Antibody variants against a sensor histidine kinase

The surface this antibody Fv covered was mostly a stretch of beta strands, with loops at its edges, on a sensor histidine kinase from Actinomycetes. Small side chains such as alanine and threonine lay among histidines, glutamates and arginines.

Target sequence: MADSGLDVTLTGEVPRDAGPAVQRAAYRTVQEALTNVRKHAPGSTVEVAFRRCGSAVEVTVANTVGLHPALGLPSARHGLIGLRERAEQLGGALSHGPTPDGGYLLHVRLPLHRAVHGP

Starting antibody: VH: QVQLQQSGPRLVRPSQTLSLTCAISGDSVRYGLIYDSWIRQSPSRGLEWLGRTLVSPYPVNDYAVSVKSRITVNPDTSRNQFTLQLNSVTPEDTALYYCARELFIWKRGIIEQEQYWGQGTLVTVSS VL: QSALTQPASVSGSPGQSITISCTGTSSDIGRGDNVNWYQQHPDKAPKVLLYEVSKRPSGVSSRFSGSKSGNTASLTISGLQAEDQADYHCSSRANDIEFVFGGGTKLTVL

Computed backbone of the complex, before any changes:
């Protein structure tokens, strides 16, 4: 919940059988994304979704354009490099970018259990 | 009314690279996930998923293990299209190739899926 | 060939209900809810009938329904009509990356 005018809708939850590091990474992703929205798109509508897909969880944070013109895109401010590195350490992936309506999308896929890929 | 139009050669020689393009027309979802995929179909193996890309300035590509060493799926968002490259083809790569777009759309706590397929390109790999 | 097993063919008369099975393992069908069903008429691309086991896209008749029990998903077509004669394919996520299809089922409407 943000007090800077965000309207946040949450769908789903992180699966209970996800490992602790995966659960932490998923919630950290949402925290960082919402912080960026508060700073750069106050007043926007934000959709947060957790979705189980096979043996992974997908975390999506999407916002509309805010009440004020953004001074810059949220992608360049904080933590996205760190979030990507964390996701990759867990065997996952991070994608992000502006949406056609002037909002922003952050998507992270995290395996529920650390995968080991053989030769 | 999303539509996918495929283009590319119908005959490719063994050891060459198969390249196909899928052009997408119609409105895109304003917020949601978009995956662009390649699937092929042959009498001997049926439908076979090859790979997909998450449409984004920073795409994530997923490939089937069976082709991972030879495949690349490239988005081109500036032209609203995506491509398949499959290297070092053999006659076993002869198939009807489809592109597809899958959309996941959020509507106030509901996630809906839509899927659109191209009409297919028959590619023969032969000397 | 295919990772998911479907009967090669099924048949029914107009007005009847038929069910097509799709059997996998605890790693695919039995684990997740990413099961799709496709209808494919001759010389046409597959068309999605159901996604996430039982959900129908807009424009798909309620005569098509889906369910899953254990490692087996099922497509049921009620009130069978001549235009239902087609090939039917199931698919499932096979792991956190890959998707696999069944071998397909030819439905003949008598």
């Amino acid at each position: 919940m943000a007090d800077s005018g965000l309207d946040v809708t949450l769908t789903g939850e992180v699966p209970r059988d996800a490992g602790p590091a995966v659960q932490r990474a998923a919630y950290r992703t949402v925290q960082e994304a919402l912080t960026n929205v508060r700073k750069h798109a106050p007043g926007s509508t934000v959709e947060v979704a957790f979705r189980r897909c096979g043996s992974a969880v997908e975390v999506t944070v999407a916002n509309t354009v805010g009440l004020h013109p953004a001074l810059g895109l949220p992608s360049a401010r904080h933590g996205l490099i760190g979030l990507r590195e964390r996701a990759e350490q867990l065997g996952g992936a991070l994608s992000h970018g502006p949406t056609p309506d002037g909002g922003y999308l952050l998507h992270v896929r995290l395996p529920l259990h650390r995968a080991v890929h053989g030769p | 009314q999303v539509q996918l139009q495929q283009s590319g050669p119908r005959l490719v020689r063994p050891s060459q690279t198969l390249s196909l393009t899928c052009a997408i027309s119609g409105d895109s979802v304003r917020y949601g996930l978009i995956y662009d995929s390649w699937i092929r179909q042959s009498p001997s193996r049926g439908l076979e998923w090859l790979g997909r890309t998450l449409v984004s300035p920073y795409p994530v590509n997923d490939y089937a293990v069976s082709v991972k060493s030879r495949i690349t799926v490239n988005p081109d968002t500036s032209r609203n299209q995506f491509t398949l490259q499959l290297n070092s083809v053999t006659p076993e790569d002869t198939a009807l190739y489809y592109c597809a777009r899958e959309l996941f759309i959020w509507k106030r706590g509901i996630i809906e899926q839509e899927q659109y397929w191209g009409q297919g390109t028959l590619v023969t790999v032969s000397s | 060939q295919s990772a998911l097993t479907q009967p090669a063919s099924v048949s029914g008369s107009p007005g009847q209900s038929i069910t097509i099975s799709c059997t996998g393992t605890s790693s695919d069908i039995g684990r997740g809810d990413n099961v799709n069903w496709y209808q494919q008429h001759p010389d046409k691309a597959p068309k999605v009938l159901l996604y996430e086991v039982s959900k129908r896209p807009s424009g798909v008749s309620s005569r098509f329904s889906g369910s899953k029990s254990g490692n087996t998903a099922s497509l049921t077509i009620s009130g069978l009509q001549a235009e239902d004669q087609a090939d039917y394919h199931c698919s499932s996520r096979a792991n956190d990356i890959e998707f696999v299809f069944g071998g397909g089922t030819k439905l003949t409407v008598l």

The structures were computed, and every change in binding reflects a prediction about the modelled interface rather than a measurement. Numbering is sequential along each chain. Antibody residues carry a VH or VL label, and unlabelled residues belong to the target. Each variant was made from, and compared with, the best design so far, called the working design.

1. Predicted affinity after VH R30W/V60A stood below that of the starting design. VH R30, in CDR-H1, had rested against D101, and VH V60, in CDR-H2, against A93. The variant could not be placed reliably on the target, so its contacts were unknown. Tryptophan may have been too bulky beside the loop, or alanine too short to reach A93.

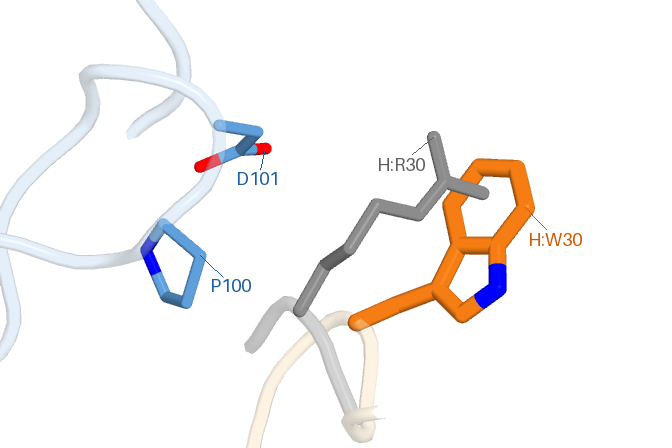
VH R30W is overlaid on the earlier pose near P100 and D101, with the old side chain gray, the new one orange and target residues blue. Throughout, dashed lines are the polar contacts of just the one model drawn; the text goes by what most predictions agree on, which may be fewer bonds.

2. The variant with VH R30F and VL D33Y was predicted to bind far less strongly than the starting design. An aromatic ring again replaced the arginine beside D101, while VL D33, in CDR-L1, had made no consistent contact. No dependable pose emerged. A large ring may have suited that acidic neighbor poorly, though the VL mutation could also have been responsible.

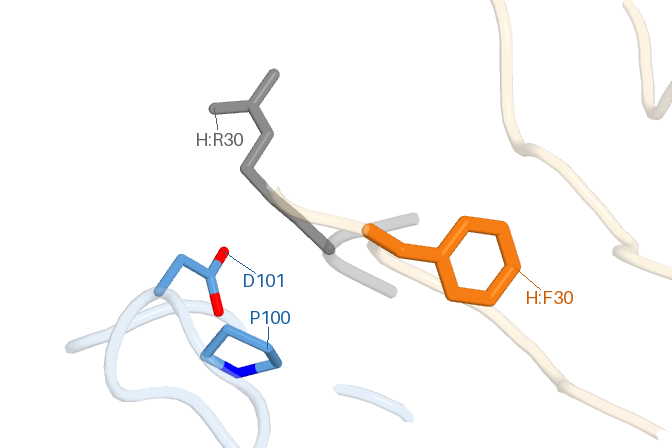
VH R30F is overlaid on the earlier pose beside target P100 and D101.

3. With VH F104L/W106F, predicted affinity improved greatly over the starting design. Both CDR-H3 side chains became smaller but stayed hydrophobic. VH L104 kept the contact with R51, and VH F106 lay against E47 as well as the tryptophan's partners, A49 and T60. Elsewhere, VH Y31 gained contact with T64, and VH Y35 lost its hydrogen bond to E58. The slimmer pair may have seated the loop better on the strands, though neither mutation was tested alone. This became the working design.

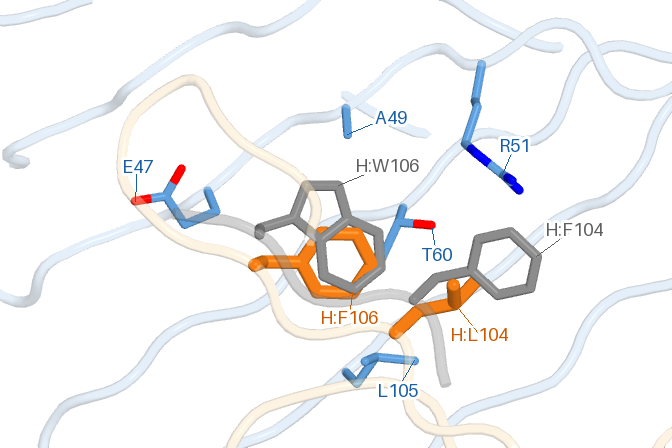
VH F104L/W106F is shown with target E47, A49, R51, T60 and L105.

4. VH F106Q/G109T put computed affinity far below that of the working design. The VH F106 ring had covered E47, A49 and T60, while VH G109 had skimmed T9, T11 and E47. The new pose was uncertain. Polar glutamine was plausibly a poor substitute for the ring, and threonine may have crowded or stiffened the loop where glycine had fitted.

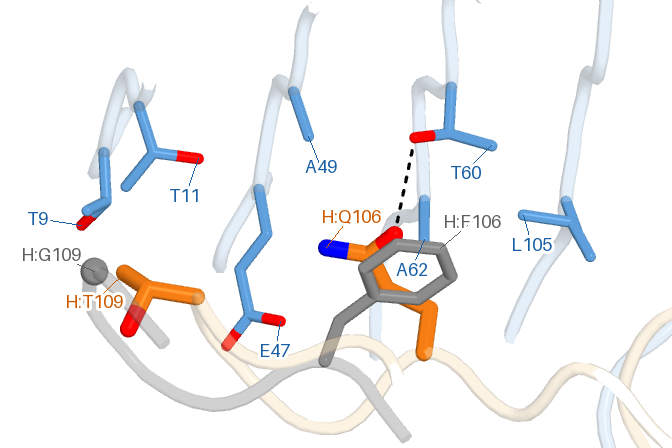
VH F106Q/G109T appears near target T9, T11, E47, A49 and T60.

5. In the model, the variant with VH Y58G and VL N95T seemed to bind more strongly than the working design. VH Y58 had leaned on H96 and hydrogen-bonded to S95 through its backbone, whereas glycine only grazed them. Its neighbor VH P57 took up a backbone bond to S95 and traded contact with G97 for H107. VH Y31 reached T99, and VH L33 left L105. In CDR-L3, VL T95 brushed C53, G54 and S55 just as asparagine had. Glycine may have let CDR-H2 settle around the proline, although the VL mutation could have contributed. Both were carried forward.

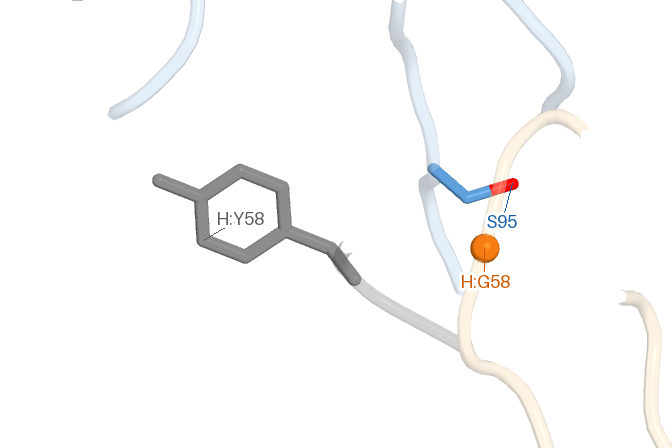
VH Y58G is shown beside target S95, with the old antibody overlaid on the new pose.

6. For VH L54N/F106N, expected affinity diminished relative to the working design. Leucine's packing against H107 and phenylalanine's against E47, A49 and T60 gave way to glancing contacts. The VH P57 bond to S95 also went, as did the VH I111 contact with R51. Short, polar asparagines probably could not cover these surfaces as the hydrophobic side chains had.

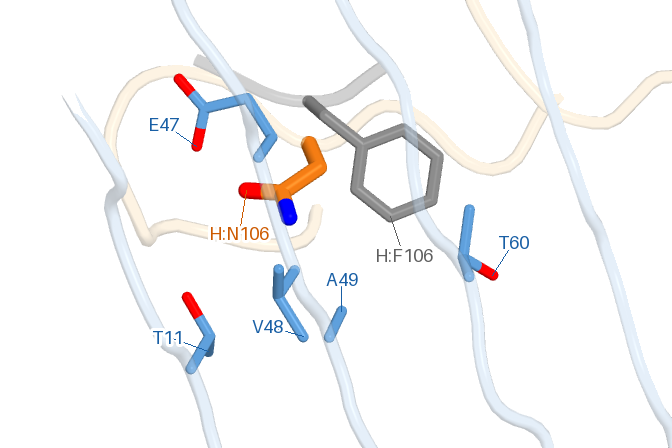
VH F106N is shown among target T11, E47, V48, A49 and T60.

7. Modelled affinity after VH G32N/S56Y fell far below that of the working design. Both original residues had only brushed L105. Now VH N32 pressed against it, and VH Y56 hydrogen-bonded to the backbone of P98 and T99. However, VH Y31 lost T99 and D101, and VH L54 lost H107. The larger side chains may have made their contacts by displacing their neighbors.

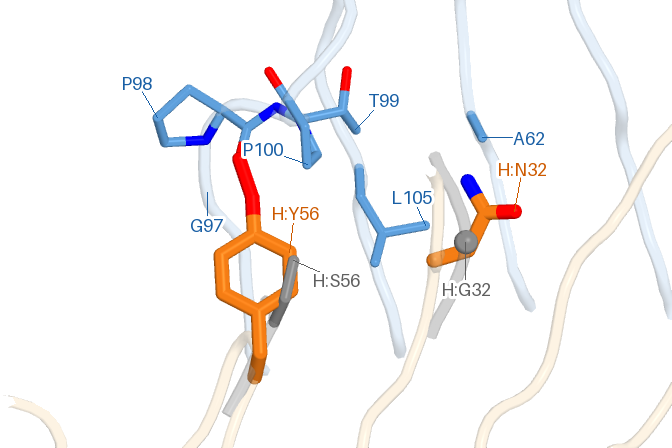
VH G32N/S56Y appears with target P98, T99, P100 and L105.

8. The variant with VH R30K and VL R31D was expected to bind about as strongly as the working design. VH R30 by now only grazed P100, and lysine made no lasting contact. VL R31 had touched G54 and S55 while sitting near the like-charged target R52. Aspartate formed a salt bridge with that arginine but came close to acidic D17, perhaps exchanging one repulsion for another. The mutations were not kept.

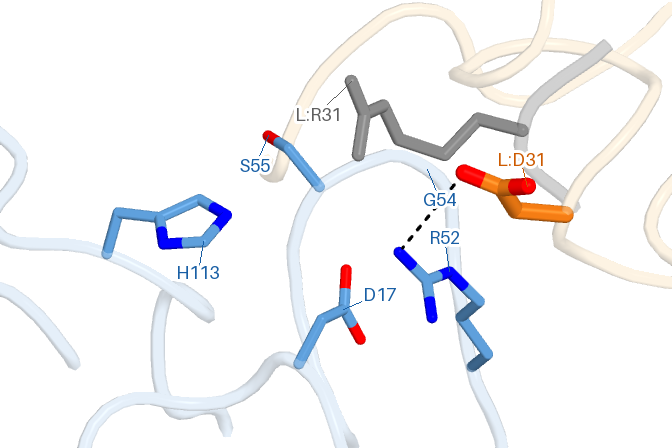
VL R31D is shown with target D17, R52, G54 and S55.

9. With VH Y31H/Y35P, predicted affinity dropped sharply from that of the working design. VH Y31 had lain against T99 and D101, and VH Y35 had hydrogen-bonded to H107. There was no trustworthy pose to show what replaced these contacts. Proline lacks tyrosine's hydroxyl and restricts the backbone, so it may have both removed the bond and distorted CDR-H1.

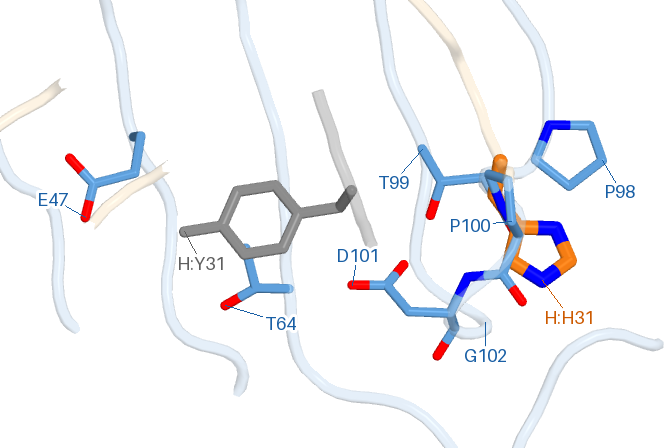
VH Y31H is overlaid on the earlier pose near target T64, T99, P100 and D101.

10. Computed affinity after VH Y31R/I34V stood level with that of the working design. Arginine replaced tyrosine's packing against T99 and D101 with a salt bridge to D101 and contact with A62. Neither side chain at VH position 34 engaged the target consistently. VH L33 regained L105, while VH G109 lost a backbone hydrogen bond to T11. Gains and losses apparently balanced, and the working design stayed as it was.

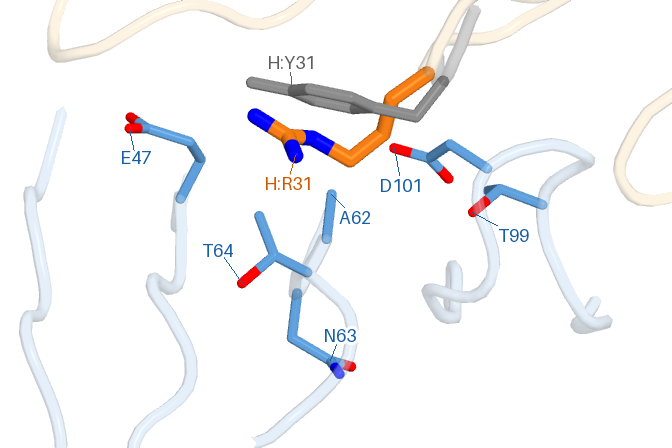
VH Y31R appears beside target A62, T99 and D101.

11. The variant with VH S56N and VL T95Y seemed, by prediction, to bind far less strongly than the working design. VH N56 made only light contact with L105 and the stretch from P98 to P100. VL Y95 used its backbone to hydrogen-bond with S55, which threonine had merely brushed. Meanwhile, VH Y31 lost T99 and D101, and VH V60 lost A93. Added bulk at either site may have shifted the antibody off those contacts.

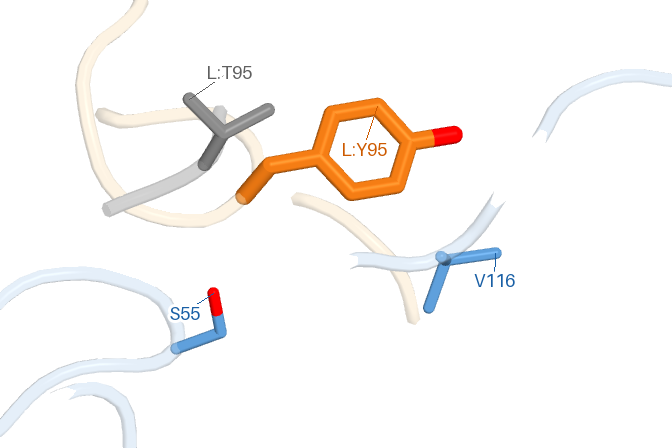
VL T95Y is shown with target S55 and V116.

12. For VH S56T/G58E, modelled affinity declined from that of the working design. Both positions had been only lightly engaged. Threonine now hydrogen-bonded to S95, and glutamate formed a salt bridge with R84, a backbone bond to S95 and contact with H96. VH R52 also gained a salt bridge with target E58. Yet VH P57 lost its bond and packing with S95, and VH Y31 left T99. The arrangement that glycine allowed may have been worth more than the new polar bonds, which carry a cost in shedding water.

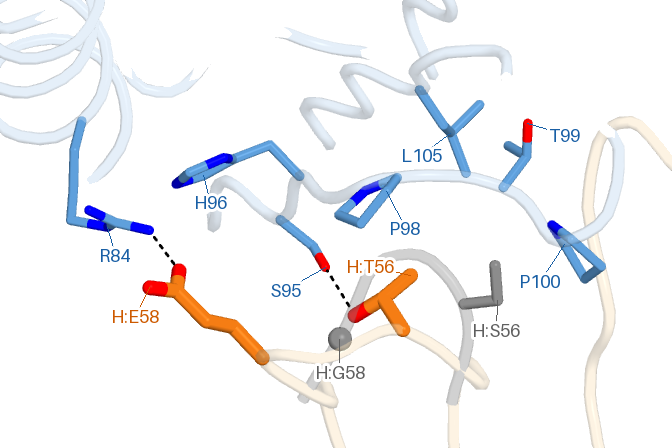
VH S56T/G58E is shown near target R84, S95 and H96.

13. VH P57Q with VL T95Q left predicted affinity far below that of the working design. The proline had nestled among S95, H96, L105 and H107, with a backbone bond to S95; glutamine retained only H96. VL Q95 added a backbone bond to S55 where threonine had made light contact. Losing the compact, rigid proline ring was a likely cause, although the VL mutation could have shared the blame.

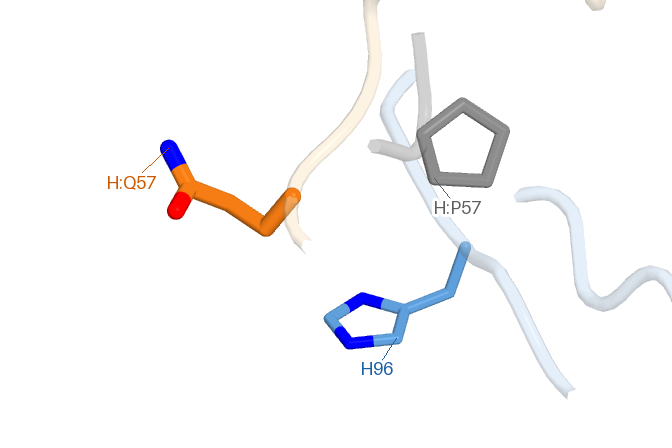
VH P57Q appears beside target H96, with the old antibody overlaid on the new pose.

14. The VH L54V/G58L variant was computed to bind far more weakly than the working design. VH L54 had rested on H107, and VH G58 had skimmed S95 and H96. The model gave no reliable placement for the variant. Valine may have fallen short of H107, and leucine may have taken away the room or flexibility that glycine provided.

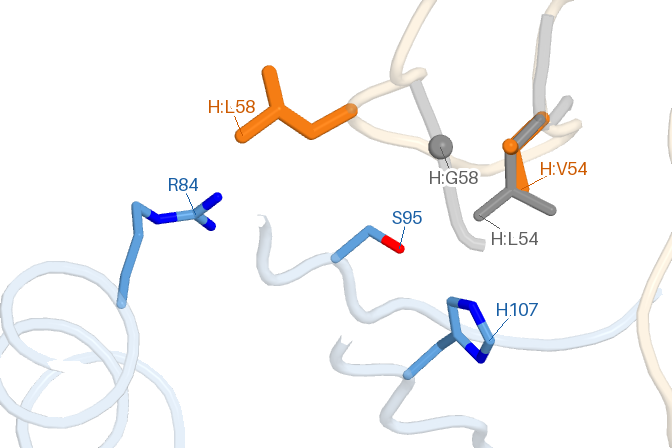
VH L54V/G58L is overlaid on the earlier pose near target R84, S95 and H107.

15. With VL N34R/I97L, expected affinity was greatly reduced from that of the working design. VL N34 had hydrogen-bonded to the target backbone at R52 and G54. Arginine kept its contact with C53 but lost those bonds and brought a positive charge close to R51. VL L97 met H117, whereas isoleucine had grazed R109. Lost hydrogen bonds and charge repulsion offered a plausible explanation.

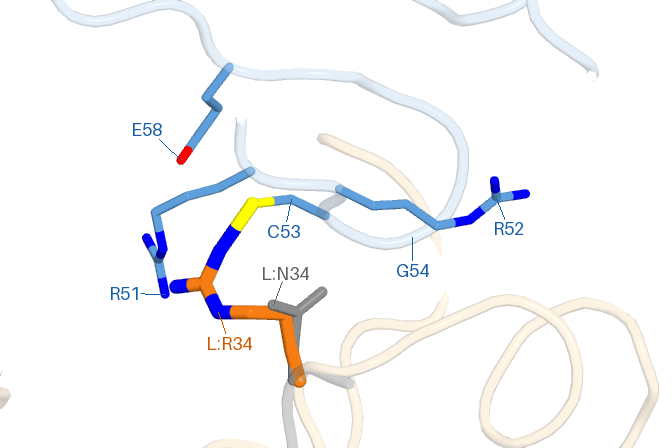
VL N34R is shown with target R51, R52, C53, G54 and E58.

16. Predicted affinity after VH R30V and VL R31D roughly matched that of the working design. Valine, like arginine, made only slight contact around P100. VL D31 again paired with target R52 while approaching D17. VH Y31 gained hydrogen bonds to the backbone of A62 and N63, but VH P57 lost H107, VH F106 lost A49 and VH R108 lost its bond to E47. The exchange appeared even, and the mutations were not kept.

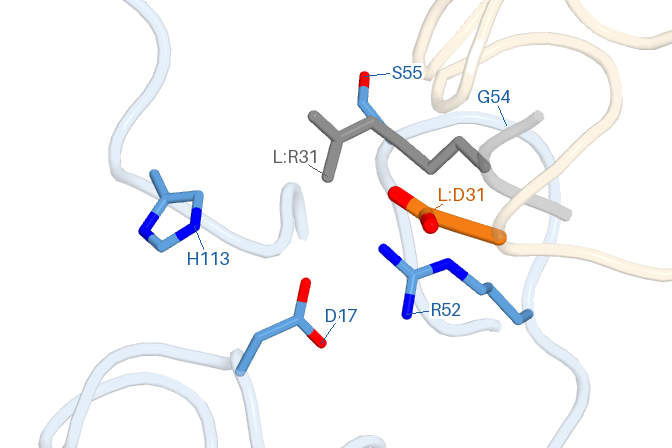
VL R31D appears near target D17, R52, G54, S55 and H113.

The best design overall was variant 5, carrying VH Y58G/F104L/W106F and VL N95T. It was predicted to bind far more strongly than the start, and its interface was modelled with confidence.

Final antibody: VH: QVQLQQSGPRLVRPSQTLSLTCAISGDSVRYGLIYDSWIRQSPSRGLEWLGRTLVSPGPVNDYAVSVKSRITVNPDTSRNQFTLQLNSVTPEDTALYYCARELLIFKRGIIEQEQYWGQGTLVTVSS VL: QSALTQPASVSGSPGQSITISCTGTSSDIGRGDNVNWYQQHPDKAPKVLLYEVSKRPSGVSSRFSGSKSGNTASLTISGLQAEDQADYHCSSRATDIEFVFGGGTKLTVL

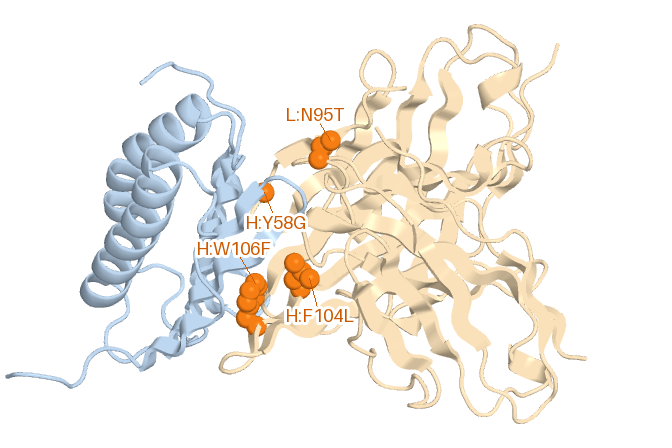
The whole final complex shows the target in pale blue, the antibody in pale orange and the side chains that differ from the start as orange spheres.

On the target's strands, the predictions favored moderately sized hydrophobic side chains. These included VH F106 over E47, A49 and T60, introduced together with VH L104, and VH P57 among S95, H96, L105 and H107, with glycine next to it at VH position 58. VH L33 and VH L54 also covered H107. At VH position 31, beside D101, tyrosine and arginine appeared comparable.

Around that core, the favored design matched polar groups to the target. VL N34 hydrogen-bonded to the backbone at R52 and G54, while VH D62, VL E52 and VL R93 formed salt bridges with R109, R51 and E58, respectively, though those bridges were never tested by mutation.

Since mutations came in pairs, the cautions remain inferences. The predictions disfavored polar amides at VH positions 54, 57 and 106, aromatic rings at VH 30, proline at VH 35, arginine at VL 34, and added bulk at VH 56, VH 58 or VL 95. In general, they favored preserving close packing over adding polar bonds at its expense.